Researcher: The target is GD13993, from the melanogaster subgroup.

Target sequence: MPTFEEIVEKAKNFKNLPSKEEFLEFYGYYKQATVGDCNIEEPEDEEKKARYNAWKSKAGLTAEDAKAYYIEVYKKYAPQYE

Starting antibody Fv: VH: QVQLVESGPGLVQPSQSLSITCTVSGFSNNSHPYHWVRQSPGKGLEWLGVIAWFDIKFYNAAFISRLSITKDNSKSQVFFKMNSLQPNDTAVYYCDRANGDSRYMEYWGQGTLVTVSA VL: DVLMTQSPLSLPVSLGDQASISCRSSQTLRNSNGIDVLEWYLQKPGQSPKLLIYKASNRYYGVPDRFSGSGSGTDFTLKISRVEAEDLGVYYCFQRRHRPWTFGGGTKLEIK

Predicted structure:
């Protein structure tokens, strides 16, 4: 079974540009898995705000559950980027 | 109507750095990838790199050690910096805006000629 | 790097002729969704390149239907059914399947 850290490295090496929505799905689970609940104030910048909202929406997930969901997101998108 | 305009130095001395600003006018640019492409008589068209949403970046490996692409969405500007120029870096440099969904290079600037003196 | 080979390098035509331009890649350009990530651009004298065809066969908005793209995998063709003076210039294929993304060497369409 690949580890969360191995899957993160594979996702960084995708052959092409993910969509905004795909990126944010990875990002939200990644931040919840590595940092925990969103701990910053809502930013004003549109892209930072999108990242903030994606992260905040995962609040309450344990690190283990967030890692599992990240791996499921990878499985969903990886065939089109490998 | 989207327009891109490259602004660069024209003439650069060998070993110096090149900075080009791409100014985008028209519709909002925060949902689009921006590419840099150059054209020279010896090598034709070369893709150099791309910057997209969330500062996702890919660089052509041949240039990665000396290339930096950044953007400022609030000013609708994309910035190109390349270090250690040589005479064979003489080219017309283009910025272009790609379609957000299909990713083809949809709008091109007119290009700016950069000459590296011998 | 993926090598993109165009032929011919120069294509002299009379106005009204059919023109056919070939592009061959050193690796398949078909992605896992079955889409060929191959584009055609035209650069008219003194201008920047402009998109004609994407996904091998889709005409970009405003491109006349006398332009058609075909092929798949490693072999691609751009056809112009009836060449007009505004079609003259250099045609480039471009692959966006494998980084670094690469252009062909160009095919110059010119009057005999």
């Amino acid at each position: 079974m690949p580890t969360f850290e191995e899957i993160v490295e594979k996702a960084k090496n995708f052959k092409n540009l993910p969509s905004k929505e795909e990126f944010l799905e990875f990002y939200g689970y990644y931040k919840q898995a590595t940092v925990g609940d969103c701990n910053i104030e809502e930013p004003e910048d549109e892209e930072k705000k999108a990242r903030y909202n994606a992260w905040k929406s995962k609040a309450g997930l344990t690190a283990e559950d967030a890692k599992a969901y990240y791996i499921e997101v990878y499985k969903k998108y990886a065939p089109q980027y490998e | 109507q989207v327009q891109l305009v490259e602004s660069g130095p024209g003439l650069v001395q060998p070993s110096q750095s090149l900075s080009i600003t791409c100014t985008v006018s028209g519709f909002s640019n925060n949902s689009h990838p921006y590419h840099w492409v150059r054209q020279s008589p010896g090598k034709g068209l070369e893709w150099l790199g791309v910057i997209a949403w969330f500062d996702i970046k890919f660089y052509n490996a041949a240039f990665i050690s000396r290339l930096s692409i950044t953007k400022d969405n609030s000013k609708s500007q994309v910035f190109f910096k390349m270090n250690s120029l040589q005479p064979n870096d003489t080219a017309v440099y283009y910025c272009d805006r790609a379609n957000g969904d299909s990713r083809y290079m949809e709008y091109w600037g007119q290009g700016t000629l950069v000459t590296v003196s011998a | 790097d993926v090598l993109m080979t165009q032929s011919p390098l120069s294509l002299p035509v009379s106005l009204g002729d059919q023109a056919s331009i070939s592009c061959r890649s050193s690796q398949t350009l078909r992605n896992s969704n079955g889409i060929d990530v191959l584009e055609w651009y035209l650069q008219k004298p003194g201008q920047s390149p402009k998109l004609l065809i994407y996904k091998a066969s889709n005409r970009y908005y405003g491109v006349p239907d006398r332009f058609s793209g075909s092929g798949s995998g490693t072999d691609f063709t751009l056809k112009i059914s009836r060449v007009e003076a505004e079609d003259l210039g250099v045609y480039y294929c471009f692959q966006r399947r494998h980084r670094p993304w690469t252009f062909g060497g160009g095919t110059k369409l010119e009057i005999k």

Modeller: Every structure here is computed, and every effect on binding is a judgement from a predicted interface rather than a measurement.

Researcher: What does L:N33A do, in CDR-L1? I number each chain sequentially, with H: for heavy, L: for light and no prefix for target residues.

Modeller: The modelled interface improves. The asparagine only grazes Q80, whereas alanine rests against P79 and Q80 and makes a backbone-to-backbone hydrogen bond with P79. L:S32 gives up its bond to the P79 backbone, but L:N31 gains one to the Q80 backbone, and H:R103 now touches S19 and bonds to Y81. The smaller side chain probably lets the loop settle against this helix. This becomes the working design.

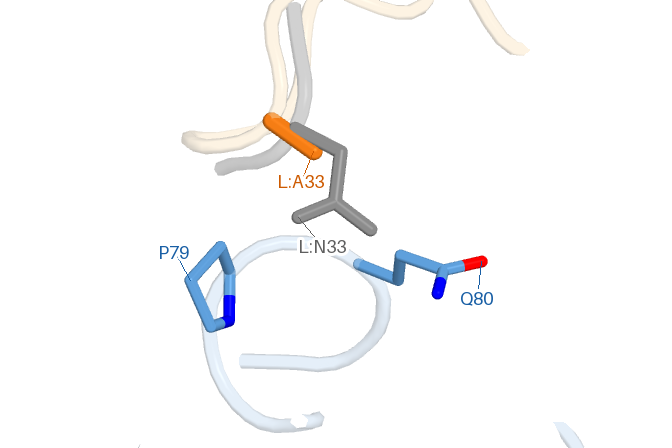
L:N33A beside P79 and Q80, with the old binder laid onto the new pose, the old side chain gray, the new one orange and target residues blue. Each close-up shows one of several predicted models, with close polar atoms joined by dashes; the discussion ignores those that don't recur across predictions.

Researcher: What about L:R97H, in CDR-L3?

Modeller: It ranks higher, and the working design takes it on. Arginine bonds to the E82 backbone but puts a positive charge near K15. Histidine, mostly neutral, packs against that lysine instead, so relief of repulsion is a plausible cause. L:S32 also picks up packing and a backbone hydrogen bond with E82, and L:R99 bonds to the K15 backbone.

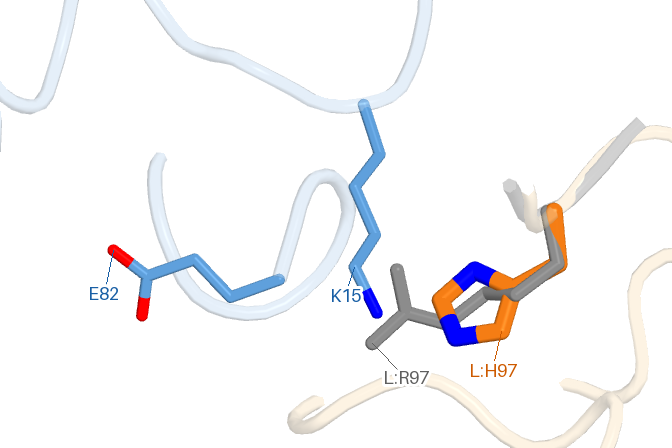
L:R97H with the target's K15 and E82.

Researcher: And L:R96N, next door?

Modeller: The ranking is essentially unchanged, so L:R96 stays. Arginine hydrogen-bonds to N16 through both backbone and side chain, while asparagine hardly reaches it. H:R103 also loses its packing on L17, and H:S31 gains a bond to K20. Either that compensates, or these bonds to N16 contribute little.

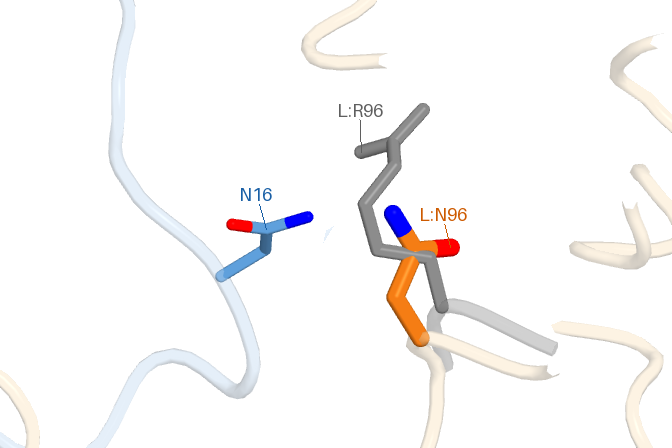
L:R96N with the target's N16.

Researcher: How does L:N31G fare, in CDR-L1?

Modeller: The modelled interaction gets weaker. Asparagine lies against Q80 and bonds to its backbone, and glycine keeps no lasting contact. L:S32 trades its backbone-to-backbone bond with P79 for another bond to that backbone, and H:R103 lets go of S19 and Y81. I infer that the asparagine helps hold this whole patch in place.

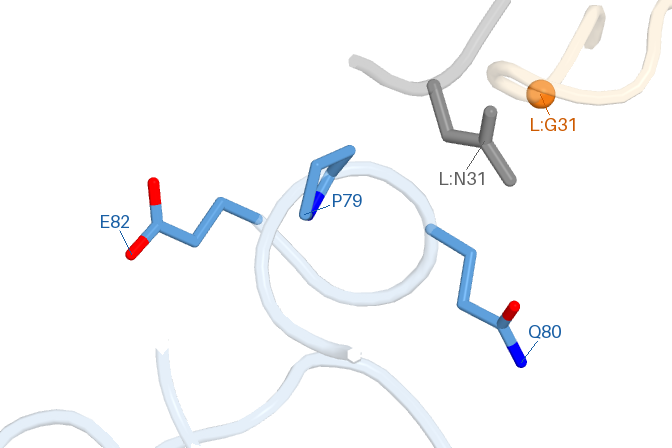
L:N31G with the target's P79, Q80 and E82.

Researcher: What happens with L:N31W+L:H98Q?

Modeller: This mutant ranks lower than the working design. Tryptophan leaves Q80 to lie against K15 and N16, while glutamine in CDR-L3 loses the histidine's hydrogen bond to K15. Again H:R103 parts from S19 and Y81, and the backbone pairing of L:S32 with P79 goes. New contacts from H:S31 to K20 and H:I56 to P18 apparently fall short of making up for this. The pattern resembles the glycine mutant, but either mutation could contribute.

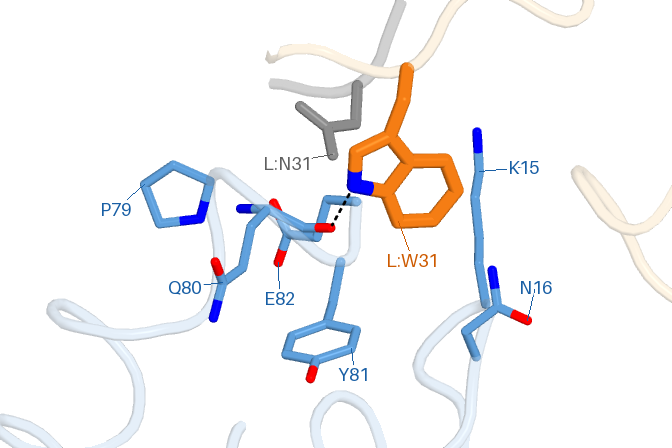
L:N31W with the target's K15, N16 and P79 through E82.

Researcher: And L:A33Y+L:R96L?

Modeller: The modelled interface deteriorates. Tyrosine packs and hydrogen-bonds with Q80 but lacks alanine's contacts with P79. Leucine retains just the backbone bond to N16. L:N31 loses its bond to Q80, and H:R103 loses S19 and Y81, although gains appear elsewhere, including L:R99 bonding to the N13 backbone. Since L:R96N is tolerated, I suspect the bulky ring keeps CDR-L1 from seating, though this pair cannot prove it.

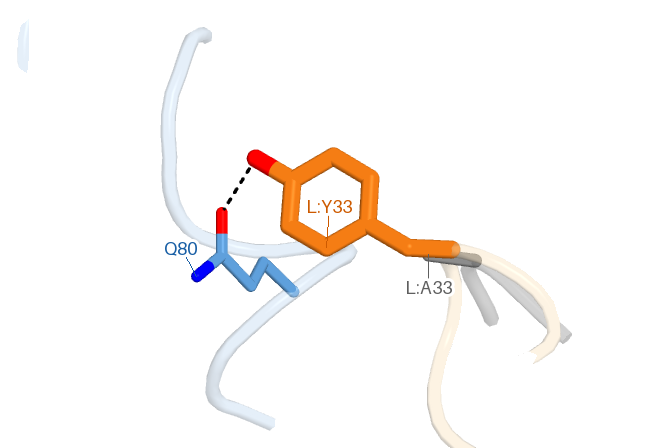
L:A33Y beside the target's Q80, with the old binder laid onto the new pose.

Researcher: In CDR-H2, what does H:F54D+H:I56F do?

Modeller: The modelled interaction gets much weaker. H:F54 nestles among K20, F23, L24, E47, A50 and R51, and its backbone bonds to E47. Aspartate merely brushes F23, E47 and R51. At H:56, isoleucine touches L17 and F23, but phenylalanine keeps only L17. The bond from H:W53 to P18 and the packing of H:F58 on N16 also disappear. Replacing a ring with a short acid in a largely nonpolar pocket beside E47 is the likeliest cost, but the two mutations are not separated.

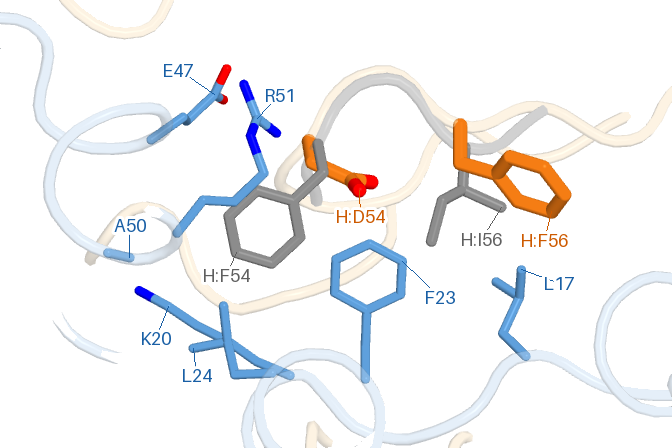
H:F54D+H:I56F with the target's L17, K20, F23, L24, E47, A50 and R51.

Researcher: What about H:P33A, in CDR-H1?

Modeller: It ranks about level, and proline stays. Proline packs against L17, which alanine only skims, and H:D101 comes near the similarly charged E21. The proline contact seems dispensable, perhaps because other heavy-chain residues also cover L17.

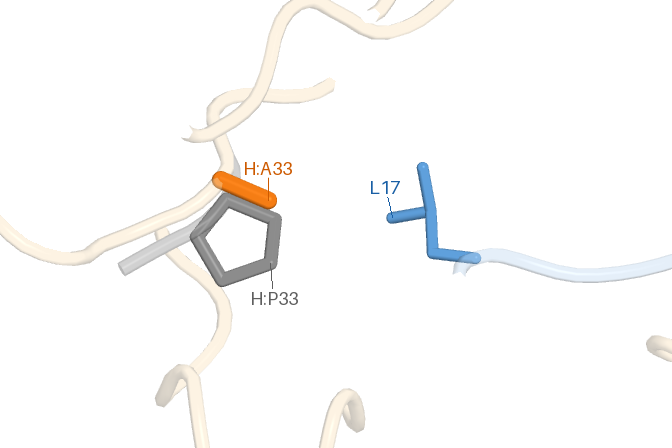
H:P33A with the target's L17.

Researcher: How does L:N31Y compare?

Modeller: The modelled interface deteriorates. Tyrosine still packs against Q80, but the hydrogen bond to its backbone is gone. H:I56 gains P18, while H:R103 loses S19 and Y81 and L:S32 loses its backbone pairing with P79. With both glycine and tyrosine ranking lower on their own, the position appears to need asparagine's compact hydrogen-bonding amide.

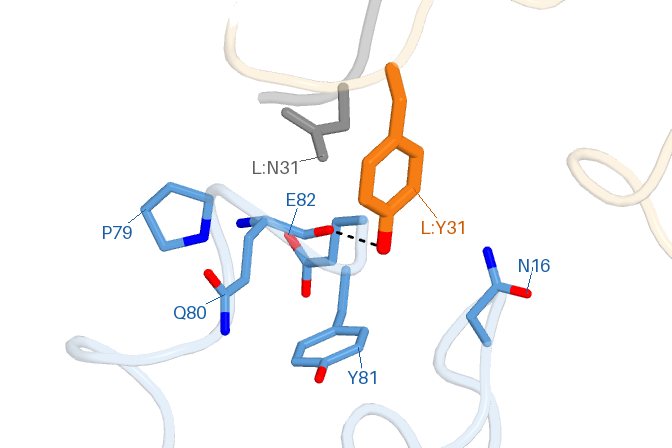
L:N31Y with the target's N16 and P79 through E82.

Researcher: And H:S31Y+L:N31K, one in each chain's first CDR?

Modeller: That mutant ranks far lower. On the heavy chain, tyrosine lies against K20 and E46, where serine scarcely reaches K20. On the light chain, lysine finds no stable partner, so the Q80 contacts vanish, along with the same H:R103 and L:S32 contacts as before. H:I56 gains P18 and H:N73 bonds to E47. Losing L:N31 fits the direction, but the extra size of the drop could come from either new side chain.

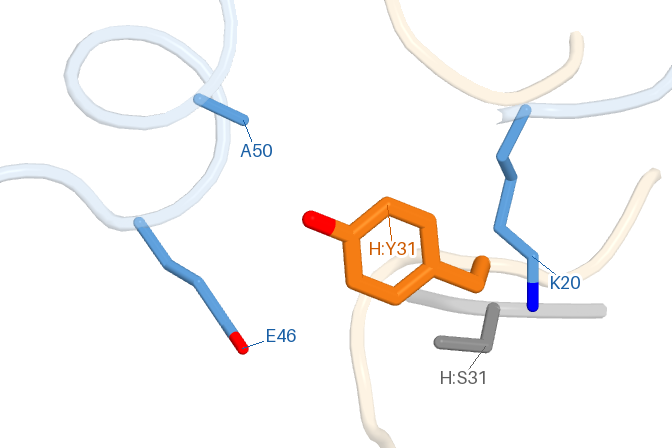
H:S31Y with the target's K20, E46 and A50.

Researcher: What does H:N30D do, in CDR-H1?

Modeller: The modelled interaction holds steady, and the mutation is not kept. Both residues pack against E47. Aspartate adds a salt bridge to K20 but also puts its negative charge close to E47, so attraction and repulsion may cancel.

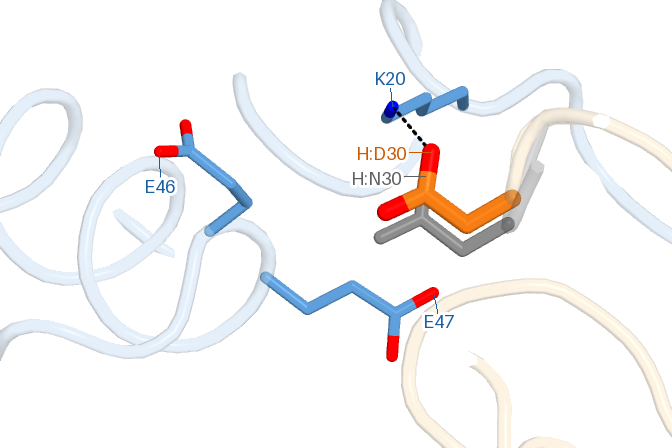
H:N30D with the target's K20, E46 and E47.

Researcher: And H:N30A+H:Y104A?

Modeller: The modelled interaction gets stronger, and both mutations join the working design. Alanine at H:30 packs against E47 just as asparagine does. H:104, in CDR-H3, has no persistent target contact as either tyrosine or alanine. The new contact is a hydrogen bond from the framework's H:N73 to E47. Trimming side chains may let the loops settle differently, but the contacts explain little, and neither mutation can take the credit alone.

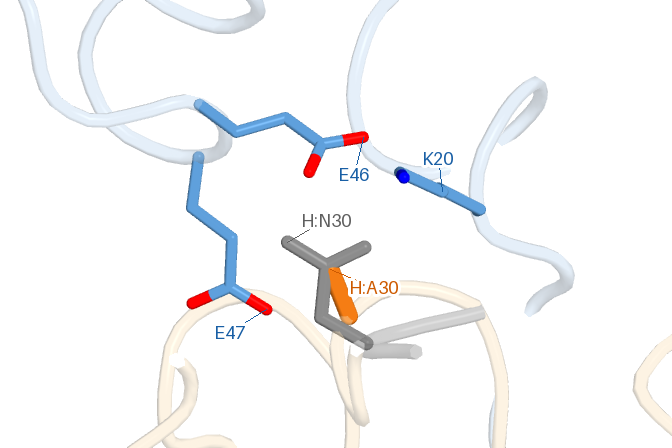
H:N30A with the target's K20, E46 and E47.

Researcher: What about H:S31D?

Modeller: The ranking hardly moves, so serine remains. Aspartate turns a glancing contact with K20 into a salt bridge, but sits near E46. As with H:N30D, an acid that reaches this lysine also meets a glutamate, which probably offsets the benefit.

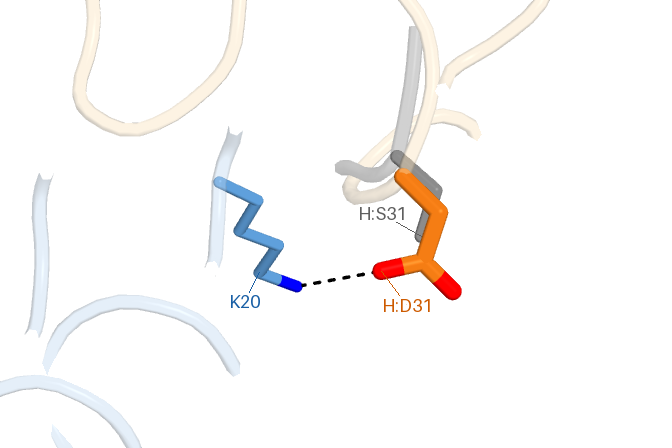
H:S31D with the target's K20.

Researcher: How does H:W53Y fare, in CDR-H2?

Modeller: The modelled interface is about as good as before, and the working design keeps tryptophan. Both rings lie along P18, S19 and K20 and bond to the P18 backbone. Tyrosine adds a bond to the K20 backbone, while H:R103 loses its packing on L17 and L:R99 its packing on K15. Either hydrogen-bonding aromatic seems to suit this stretch.

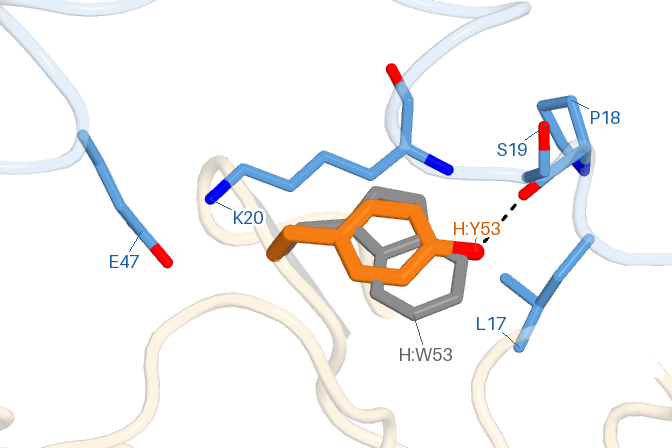
H:W53Y with the target's L17 through K20 and E47.

Researcher: And H:A98V, in CDR-H3?

Modeller: It ranks lower. Neither residue makes sustained contact with the target, so the effect is presumably indirect. H:A30 comes off E47 and H:W53 loses its bond to P18, even as H:R103 gains a salt bridge with E22 and H:D55 moves away from the like-charged E47. The branched valine may nudge the neighbouring loops out of position.

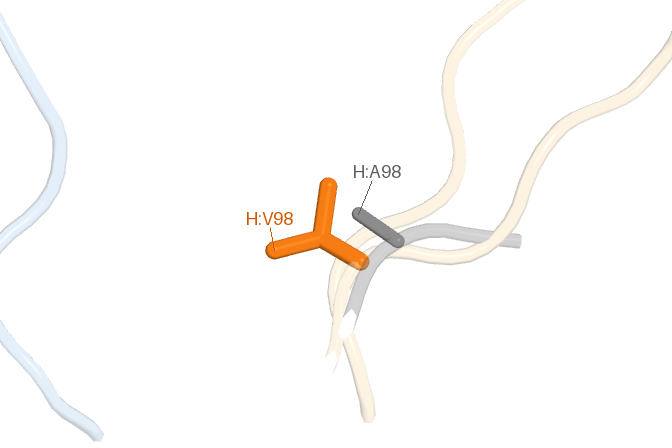
H:A98V, with no target residue close enough to be drawn.

Researcher: What does H:P33I do?

Modeller: The modelled interaction gets weaker. Isoleucine packs against L17 as proline does, but packing is lost between H:R103 and L17, H:W53 and P18, and H:A30 and E47. Since alanine is tolerated here, crowding is a better explanation than the loss of proline's rigidity.

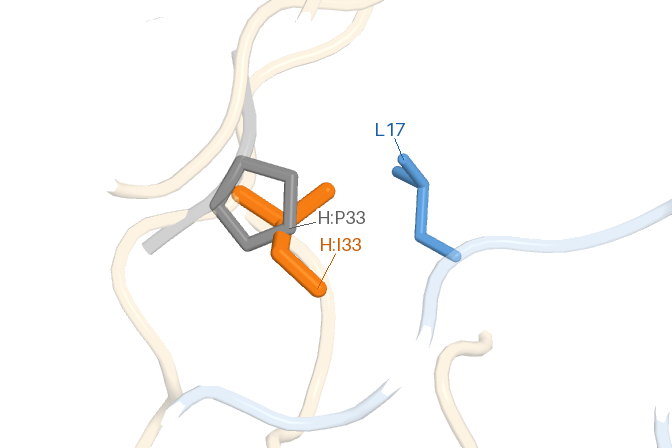
H:P33I with the target's L17.

Researcher: Which design comes out best overall?

Modeller: The one carrying L:N33A+L:R97H+H:N30A+H:Y104A. It ranks far higher than the start and its interface is predicted with confidence, though whether it really binds is unknown.

Final sequence: VH: QVQLVESGPGLVQPSQSLSITCTVSGFSNASHPYHWVRQSPGKGLEWLGVIAWFDIKFYNAAFISRLSITKDNSKSQVFFKMNSLQPNDTAVYYCDRANGDSRAMEYWGQGTLVTVSA VL: DVLMTQSPLSLPVSLGDQASISCRSSQTLRNSAGIDVLEWYLQKPGQSPKLLIYKASNRYYGVPDRFSGSGSGTDFTLKISRVEAEDLGVYYCFQRHHRPWTFGGGTKLEIK

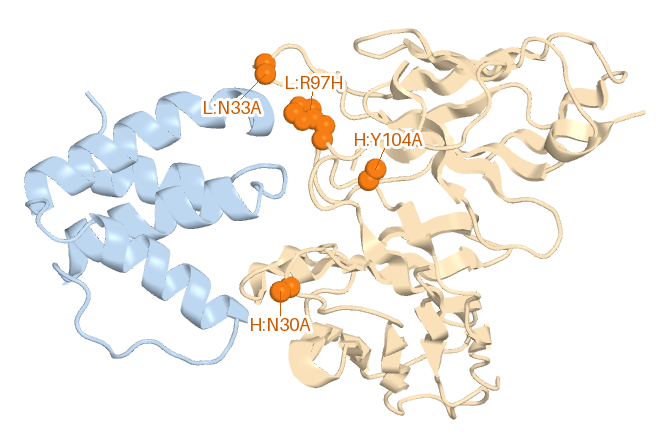
The whole final complex, with the target pale blue, the binder pale orange and side chains that differ from the start as orange spheres.

Researcher: So what does this target want from a binder?

Modeller: The predictions favor a ring at H:54 in the pocket around F23, L24 and A50, with isoleucine beside it at H:56, and a hydrogen-bonding aromatic at H:53 along P18 to K20. L17 is covered by H:P33, H:A52, H:I56, H:F58 and H:R103, with that arginine also reaching S19 and Y81. E47 takes polar partners from H:K71 and H:N73.

On the light chain, they favor asparagine at L:31 and a small residue at L:33, letting CDR-L1 bond to the backbone from P79 to E82. Near K15, histidine is preferred to arginine at L:97, while L:H98 bonds to K15 and L:R99 to the backbone of F14 and K15.

They favor keeping H:33 and H:98 small, and support alanines at H:30 and H:104 as a pair. Acids at H:30 or H:31 bring no predicted gain. The changes to avoid are replacing L:N31, putting larger branched residues at H:33 or H:98 and, on the evidence of paired mutations, a bulky L:33 or an acid in the H:54 pocket.